# Side-chain swaps in a minibinder against a fungal xylanase

A binder at this site must match two kinds of surface: an extended N-terminal strand with exposed backbone groups, and a cleft where aromatic rings lie among charged and polar side chains. Any polar group it buries needs a partner to replace the displaced water. The target is endo-1,4-beta-xylanase 1 from Leucoagaricus gongylophorus.

Target sequence: LPMNTTEPEDFSILSRSGTPSSTGYSNGYYYSWWTDGAAQATYANGGGGQYSLNWSGNNGNLVGGKGWNPGFNGRVIQYSGTYQPNGNSYLSVYGWTLNPLIEYYIVESYGSYNPSSAAARKGSVNCDGANYDILTTTRYNEPSINGTQTFQQFWSVRNPKKNPGGSISGSVSTGCHFTAWGNLGMNLGSTWNYQIVATEGYQSSGFSSITVA

Starting 65-residue minibinder: RIYPEMNDEAREIMEKEWKLLKEKEDMEDAELKYASYAKQDDGSSKFKLIFEYKDELYKYNFRYR

The predicted pose of the binder on its target:
Amino acid sequence: LPMNTTEPEDFSILSRSGTPSSTGYSNGYYYSWWTDGAAQATYANGGGGQYSLNWSGNNGNLVGGKGWNPGFNGRVIQYSGTYQPNGNSYLSVYGWTLNPLIEYYIVESYGSYNPSSAAARKGSVNCDGANYDILTTTRYNEPSINGTQTFQQFWSVRNPKKNPGGSISGSVSTGCHFTAWGNLGMNLGSTWNYQIVATEGYQSSGFSSITVA
Amino acid sequence: RIYPEMNDEAREIMEKEWKLLKEKEDMEDAELKYASYAKQDDGSSKFKLIFEYKDELYKYNFRYR
């Protein structure tokens, strides 16, 4: 058998069947829907703080949800609904700051890949009656709210996760996490951008219907 | 986003094949949107690329041994 060679298996045009990336306001809530162009996903804003997301095909990256822009240090966020990932996915309080550019996650649940596996744990915190592992990672030349950039990601990952595959709900005291991050030298930027309860998918499929308050 | 799908070796294989595909198909302006790989039981790796060229999305799948 030939070694160190490539063999084409499929080369075809794909149908564009997904919701295009967009941001805006729906029923007083800020929403952000982003996809890398390869994902097959339908994002829809519902009443109040509700959104739904269906994604399929096990292709691409997508992140969508509702919340606020700007974010707020110390906001207590409520969410409830249905979260049914099939594969790599997160359900998180998700947001950005500038000066410096930071992408942050407070991960409540996830699918097949535990994001705390991405780096050594820097510490832990108990927030809202649950333990979270704290870590940082770095993205190099990747999409951001400020174009293609290199930036740090800050993570709190619930350990244990809330169970996916059905009904899910929670309360997230963001100030608890942000204070713990600061105590570990993980300093958010001075300018707050959006802060949402987001569903993220990567090379996966699933369904999410989340109401944010 | 998390980045667990490709190690450095897999990324080098993908980037080399992506460059060759663009040259072969005369699609120099194509923009890669997505790439993934998975190891197979026989030791080979399967790659999926999604890219955009002149407002069309394309899928290119290949196997590396």

All structures and binding changes here are computed, and none has been checked by experiment. Each variant is compared with the parent, the best design up to that point. Swaps are always in the binder, and because they come in groups, explanations for individual residues are inferences.

## The cleft and the paired strand

From what the model says, variant 1 (arginine 1 to proline, glutamate 5 to proline, aspartate 41 to asparagine) likely has little effect on binding. The binder's Arg1 rests against target Trp34 and Pro143, and its backbone hydrogen-bonds to target Glu103, Tyr105 and Gln153. Pro1 only grazes the cleft, Pro5 makes marginal contact, and position 41 has no steady partner. New packing by binder Ile2 and Tyr3 may offset the loss. The parent stays.

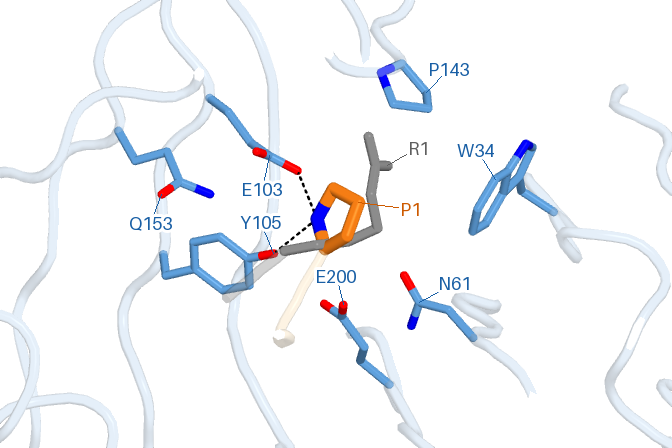
Arginine 1 to proline, with the old side chain gray, the new one orange, and target residues including Trp34, Glu103 and Tyr105 blue. Each close-up shows one of several predicted models, with close polar atoms joined by dashes; the description keeps to bonds found in a majority of the models.

Variant 2 models serine 36 to aspartate with asparagine 61 to lysine, and it appears to leave binding about the same. Binder Lys61 keeps the backbone hydrogen bonds to target Glu9 and Asp10, which need no particular side chain. The pose shifts, binder Asp36 meets target Pro143, and binder Arg1 trades some cleft contacts for others. Neither swap is kept.

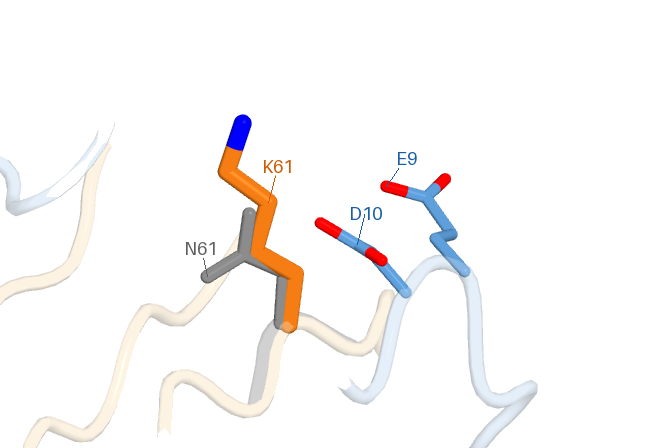
Asparagine 61 to lysine beside target Glu9 and Asp10, with the old binder overlaid on the new pose.

The predicted binding verdict on variant 3, tyrosine 3 to glycine with glutamate 56 to isoleucine, is an improvement. Binder Tyr3 lies against target Arg139, whereas Gly3 hydrogen-bonds to it through the backbone, perhaps helped by glycine's flexibility. On the binder's third strand, Glu56 hardly reaches target Ile13, while Ile56 gives it a nonpolar packing partner. Both swaps enter the parent.

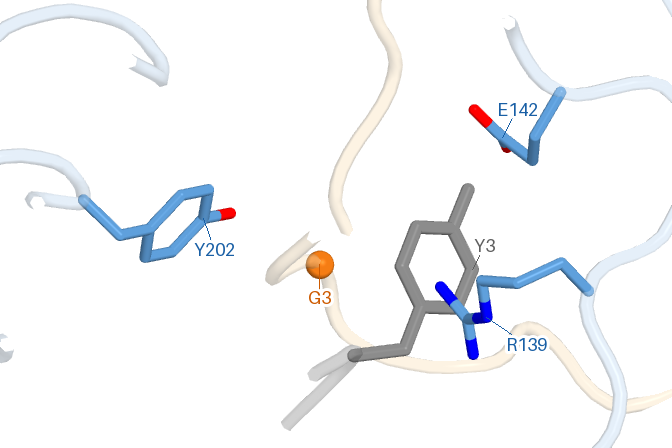
Tyrosine 3 to glycine near target Arg139, Glu142 and Tyr202.

In variant 4, arginine 1 to proline, glutamate 5 to proline and isoleucine 56 to glutamate make predicted binding essentially no different. Binder Pro1 retains target Trp34 and Tyr105 as partners but loses other hydrogen bonds, and Glu56 loosens the contact with target Ile13. In possible compensation, binder Pro5 settles against target Ala118 and Thr137, and the binder's helix reaches target Tyr140 and Asn141. The parent is unchanged.

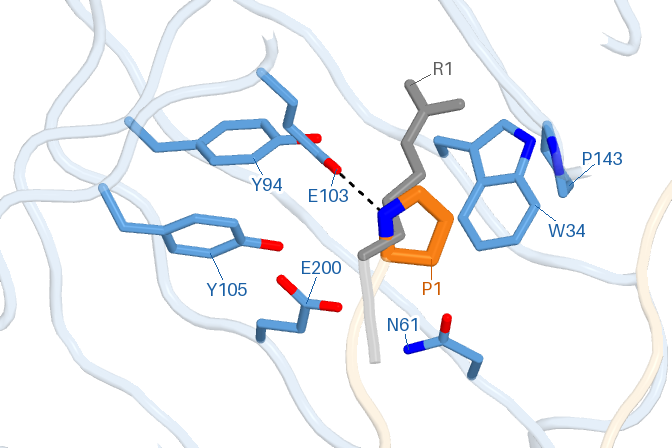
Arginine 1 to proline among target Trp34, Tyr94, Glu103, Tyr105 and Pro143.

With glutamate 5 to threonine, phenylalanine 62 to threonine and arginine 65 to tryptophan, computed binding goes down in variant 5. Binder Thr62 hydrogen-bonds to the backbone of target Glu7, which may be a poor exchange for the ring that covers target Thr6. Binder Trp65 preserves the strand pairing and leans on target Pro2 instead of Leu1, while Thr5 lacks the parent's contact with target Tyr140. The swaps are dropped.

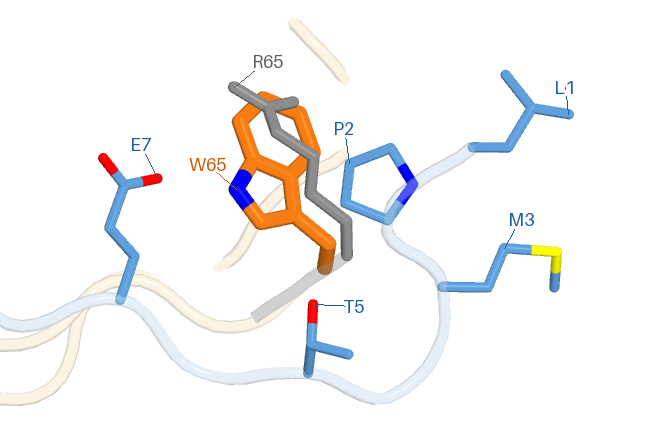
Arginine 65 to tryptophan near target Leu1, Pro2, Met3, Thr5 and Glu7.

## The helix and the rim of the cleft

According to the model, variant 6 (methionine 14 to arginine, glutamate 15 to aspartate, asparagine 61 to lysine) likely enhances binding. Neither Met14 nor Glu15 in the binder's helix has a steady target contact. Arg14 forms a salt bridge with target Glu142 and a hydrogen bond to the backbone of target Tyr140, and Asp15 hydrogen-bonds to target Asn141. Binder Lys61 repeats the asparagine's contacts, so the helix swaps are the likelier explanation. All three are carried forward.

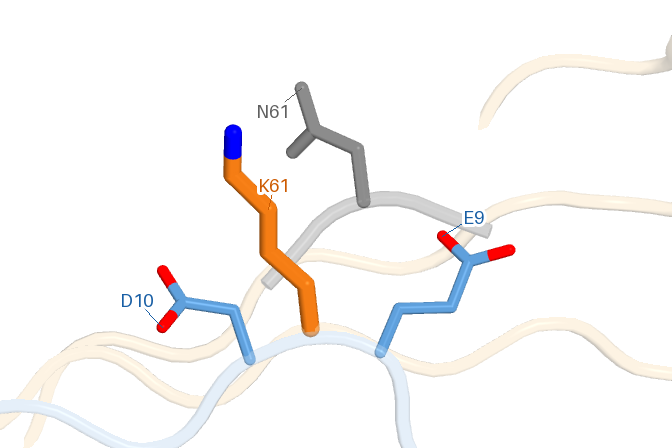
Asparagine 61 to lysine alongside target Glu9 and Asp10.

What is modeled in variant 7 is arginine 14 to phenylalanine with arginine 65 to lysine, and it appears to impair binding. Binder Phe14 has neither the charge for target Glu142 nor a side-chain donor for target Tyr140, and it finds no lasting contact. Binder Lys65 pairs with target Thr5 but no longer with Asn4. The pose also moves, and binder Arg1 loses its bonds to target Glu103 and Tyr105. The parent stays.

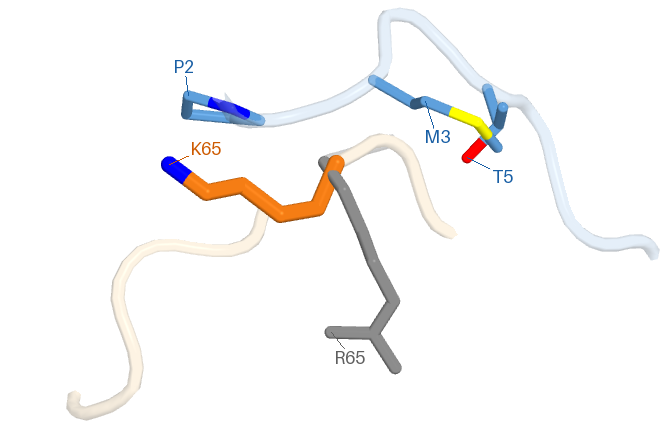
Arginine 65 to lysine near target Pro2, Met3 and Thr5, with the old binder overlaid on the new pose.

## The binder's first strand

For variant 8, glutamate 5 to isoleucine, lysine 33 to leucine and tyrosine 34 to serine, the computed verdict is greatly improved binding. Binder Leu33 packs against target Asp36, which Lys33 only brushes. Binder Ser34 also touches that aspartate but gives up the tyrosine's hydrogen bonds to target Tyr202 and Gln203, and Ile5 has no steady contact here. Removing a bulky ring may ease the fit, but the contacts do not explain so large a gain. This variant becomes the parent.

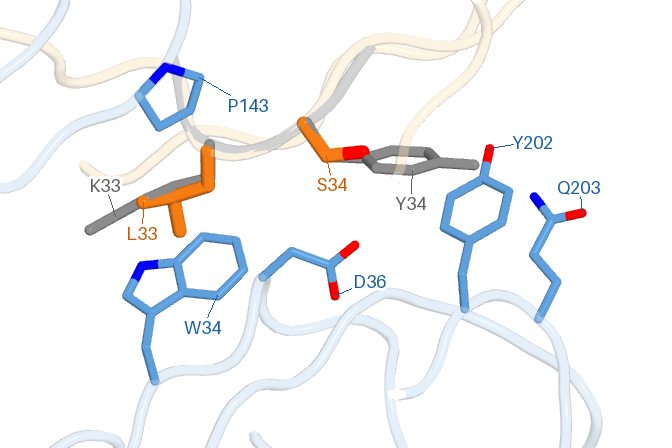
Tyrosine 34 to serine and lysine 33 to leucine near target Trp34, Asp36, Tyr202 and Gln203.

In variant 9, leucine 33 to lysine with aspartate 55 to asparagine makes predicted binding weaker. Binder Lys33 still lies against target Asp36, without forming a salt bridge, and Asn55 keeps the backbone hydrogen bond to target Arg16. These similar contacts leave the cause unclear, although losing a negative charge near that arginine or a branched nonpolar side chain at position 33 could matter. Neither swap is retained.

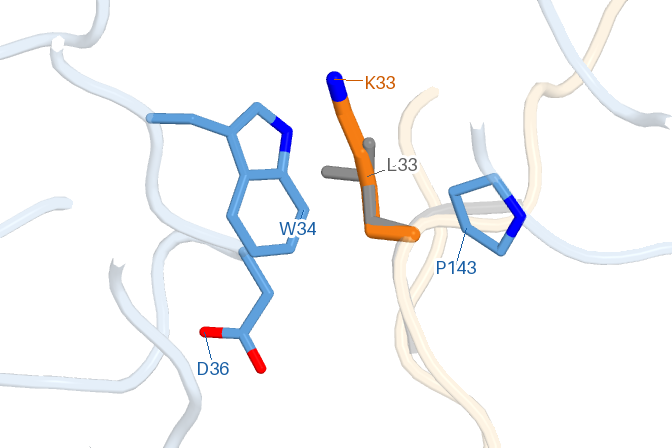
Leucine 33 to lysine beside target Trp34, Asp36 and Pro143.

With alanine 35 to serine and serine 36 to aspartate, modeled binding goes up slightly in variant 10. Both positions previously lack steady partners. Now binder Ser35 hydrogen-bonds to target Glu142, and binder Asp36 to target Tyr202, each plausibly pairing a hydroxyl with a carboxylate. The same aspartate accompanies no gain in variant 2, so any benefit may depend on its neighbors. Both swaps join the parent.

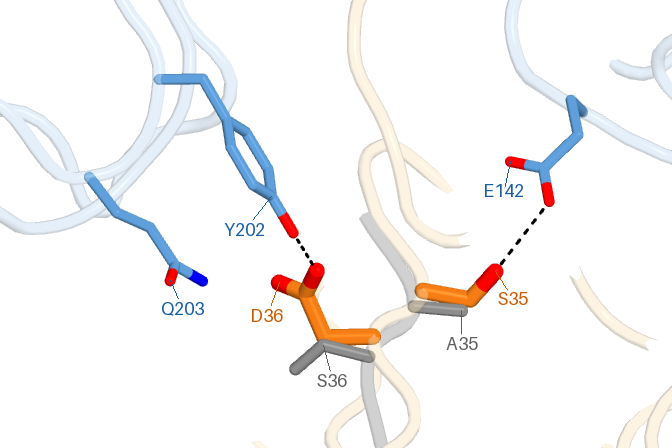
Serine 36 to aspartate and alanine 35 to serine with target Glu142, Tyr202 and Gln203.

## The N-terminal loop and the binder's sheet

The model suggests that variant 11, glycine 3 to asparagine with aspartate 29 to glutamate, likely diminishes binding. Binder Asn3 engages target Arg139 and Tyr202 more closely than Gly3 does in this parent, while position 29 remains without steady contact. However, binder Ser35 loses its bond to target Glu142, and packing on target Phe11 and Ala38 is reduced. A side chain at position 3 may disturb the fit elsewhere. The parent stays.

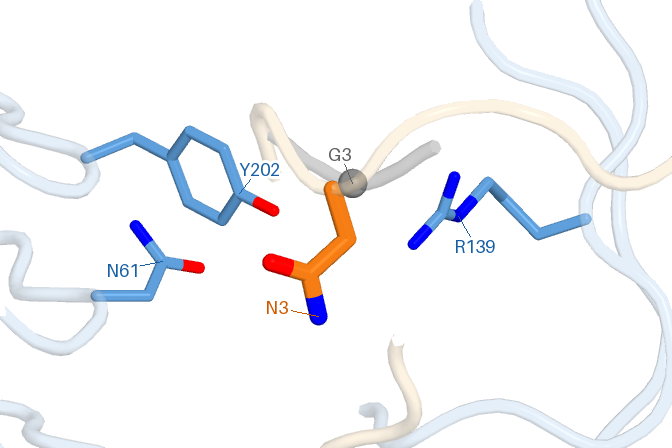
Glycine 3 to asparagine near target Asn61, Arg139 and Tyr202.

Variant 12 models glutamate 25 to glutamine, aspartate 36 to alanine and isoleucine 56 to glutamate, and it appears to impair binding. Binder Gln25 still meets target Phe11, but Ala36 cannot keep the hydrogen bond to target Tyr202, and the adjacent Ser35 loses target Glu142. Binder Glu56 again makes little contact with target Ile13. Since variant 4 tolerates that swap, the lost hydrogen bonds are a plausible cause. None of the swaps is kept.

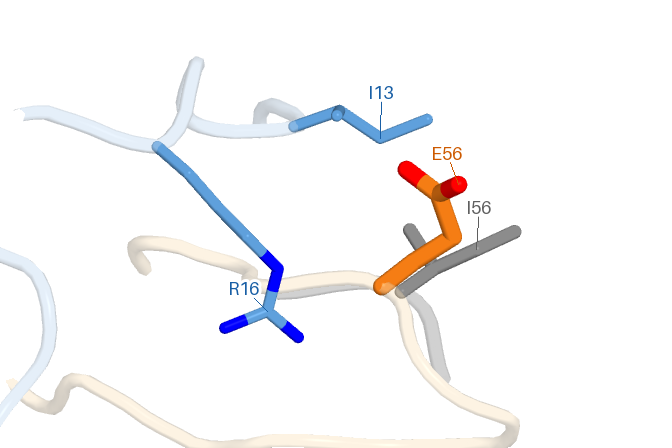
Isoleucine 56 to glutamate beside target Ile13 and Arg16.

The predicted verdict on variant 13, isoleucine 2 to asparagine with proline 4 to glutamine, is worsened binding. Binder Ile2 nestles among target Asn88, Tyr90, Glu200 and Tyr202. Asn2 adds hydrogen bonds but retains only the packing against target Tyr202, and those bonds may not repay the cost of taking an amide out of water. Binder Gln4 is as peripheral as the proline, though it may loosen the loop. The parent is unchanged.

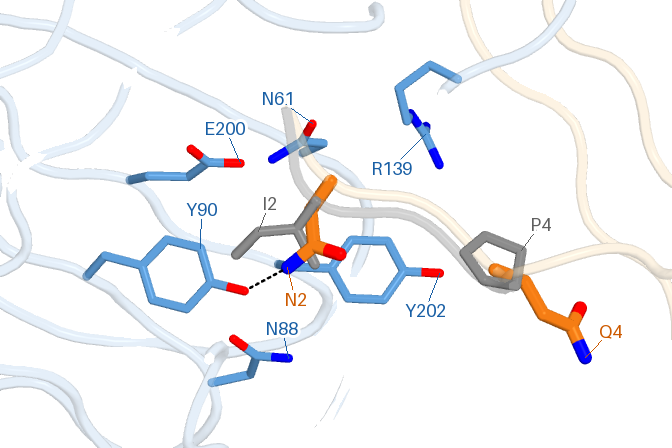
Isoleucine 2 to asparagine and proline 4 to glutamine among target Asn88, Tyr90, Arg139, Glu200 and Tyr202.

In variant 14, isoleucine 2 to tyrosine with phenylalanine 62 to arginine makes computed binding far weaker. Binder Tyr2 loses the packing against target Asn88, Tyr90 and Glu200, suggesting that its ring fits the pocket poorly. Binder Arg62 replaces aromatic packing on target Thr6 with a hydrogen bond and touches target Pro8, while binder Glu17 loses hold of that threonine. Either site could account for the drop, and both swaps are discarded.

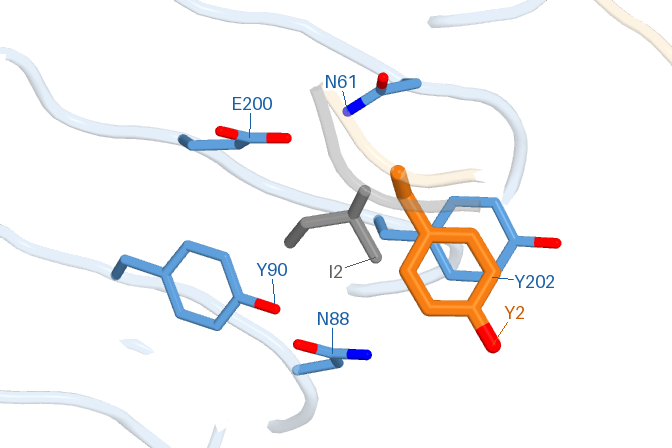
Isoleucine 2 to tyrosine among target Asn61, Asn88, Tyr90, Glu200 and Tyr202.

With isoleucine 2 to asparagine, tyrosine 60 to asparagine and arginine 63 to lysine, expected binding goes down in variant 15. Binder Asn2 again trades packing for hydrogen bonds. Binder Asn60 keeps contact with target Phe11 but not Pro8, and Lys63 preserves the backbone pairing without the salt bridge to target Glu9. Losses in both the cleft and the paired strand may contribute. The parent stays.

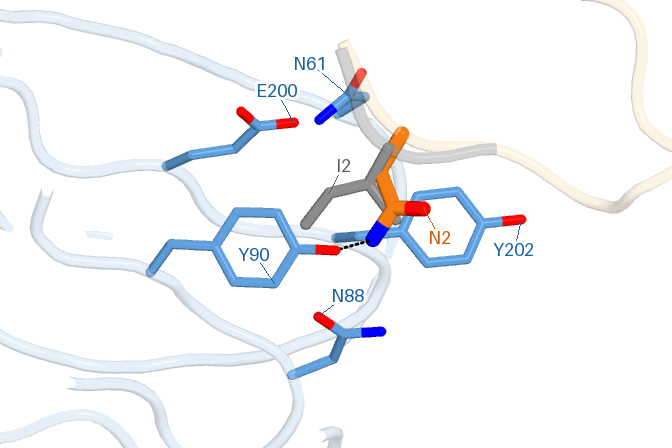
Isoleucine 2 to asparagine with target Asn61, Asn88, Tyr90, Glu200 and Tyr202.

From what the model says, variant 16, serine 35 to tyrosine with lysine 46 to histidine, likely leaves binding about the same. Binder Tyr35 maintains the hydrogen bond to target Glu142 and adds one to target Arg139. Binder His46 bonds to target Glu9, which the lysine only skims. Lost contacts from binder Leu21 to target Phe11 and from binder Asp55 to target Arg16 may cancel these gains. The swaps are not adopted.

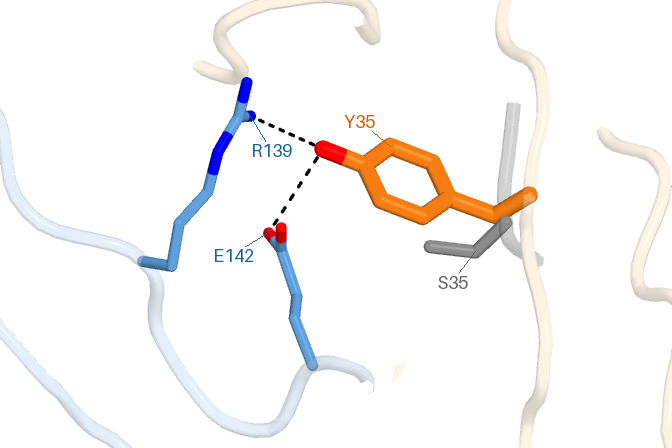
Serine 35 to tyrosine beside target Arg139 and Glu142.

## The whole interface

The best design is variant 10, which also carries the swaps of variants 3, 6 and 8. It is predicted to bind far better than the starting design, and its interface is modeled with confidence.

Final sequence: RIGPIMNDEAREIRDKEWKLLKEKEDMEDAELLSSDYAKQDDGSSKFKLIFEYKDILYKYKFRYR

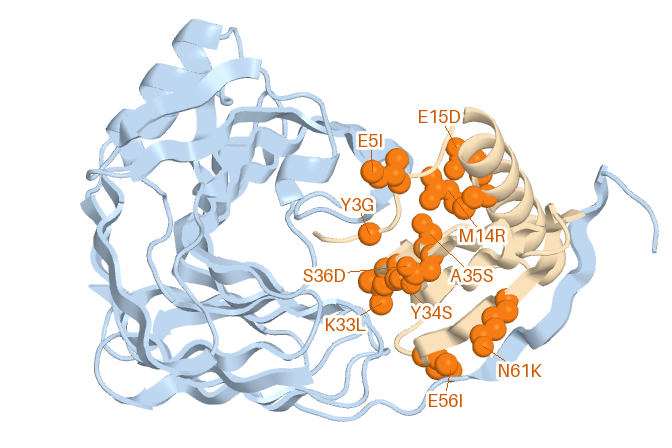
The final complex, with the target pale blue, the binder pale orange, and side chains that differ from the start as orange spheres.

The predictions favor a binder whose residues 57 to 65 pair backbone to backbone with the target's N-terminal strand. Aromatic side chains at binder positions 58, 60, 62 and 64 cover that strand, including target Thr6, Pro8 and Phe11. Binder Glu52, Lys59 and Arg63 complement the charges of target Arg16, Asp10 and Glu9. Isoleucine at binder position 56 suits target Ile13, though its benefit is uncertain, and position 61 accepts asparagine or lysine.

In the cleft, the predictions favor a branched nonpolar residue at binder position 2 and glycine at 3, while position 1 is more tolerant. At the rim they favor arginine at 14 and aspartate at 15, facing target Tyr140 to Glu142. On the first strand they favor leucine at 33 together with a small residue at 34, a hydroxyl at 35, and a hydrogen-bond acceptor at 36.

The changes to avoid, each seen only alongside other swaps, are asparagine or tyrosine at binder position 2, phenylalanine at 14, lysine at 33, and polar replacements for the rings at 60 and 62. Against this target, extra hydrogen bonds generally do not improve predicted binding when they come at the expense of close nonpolar packing.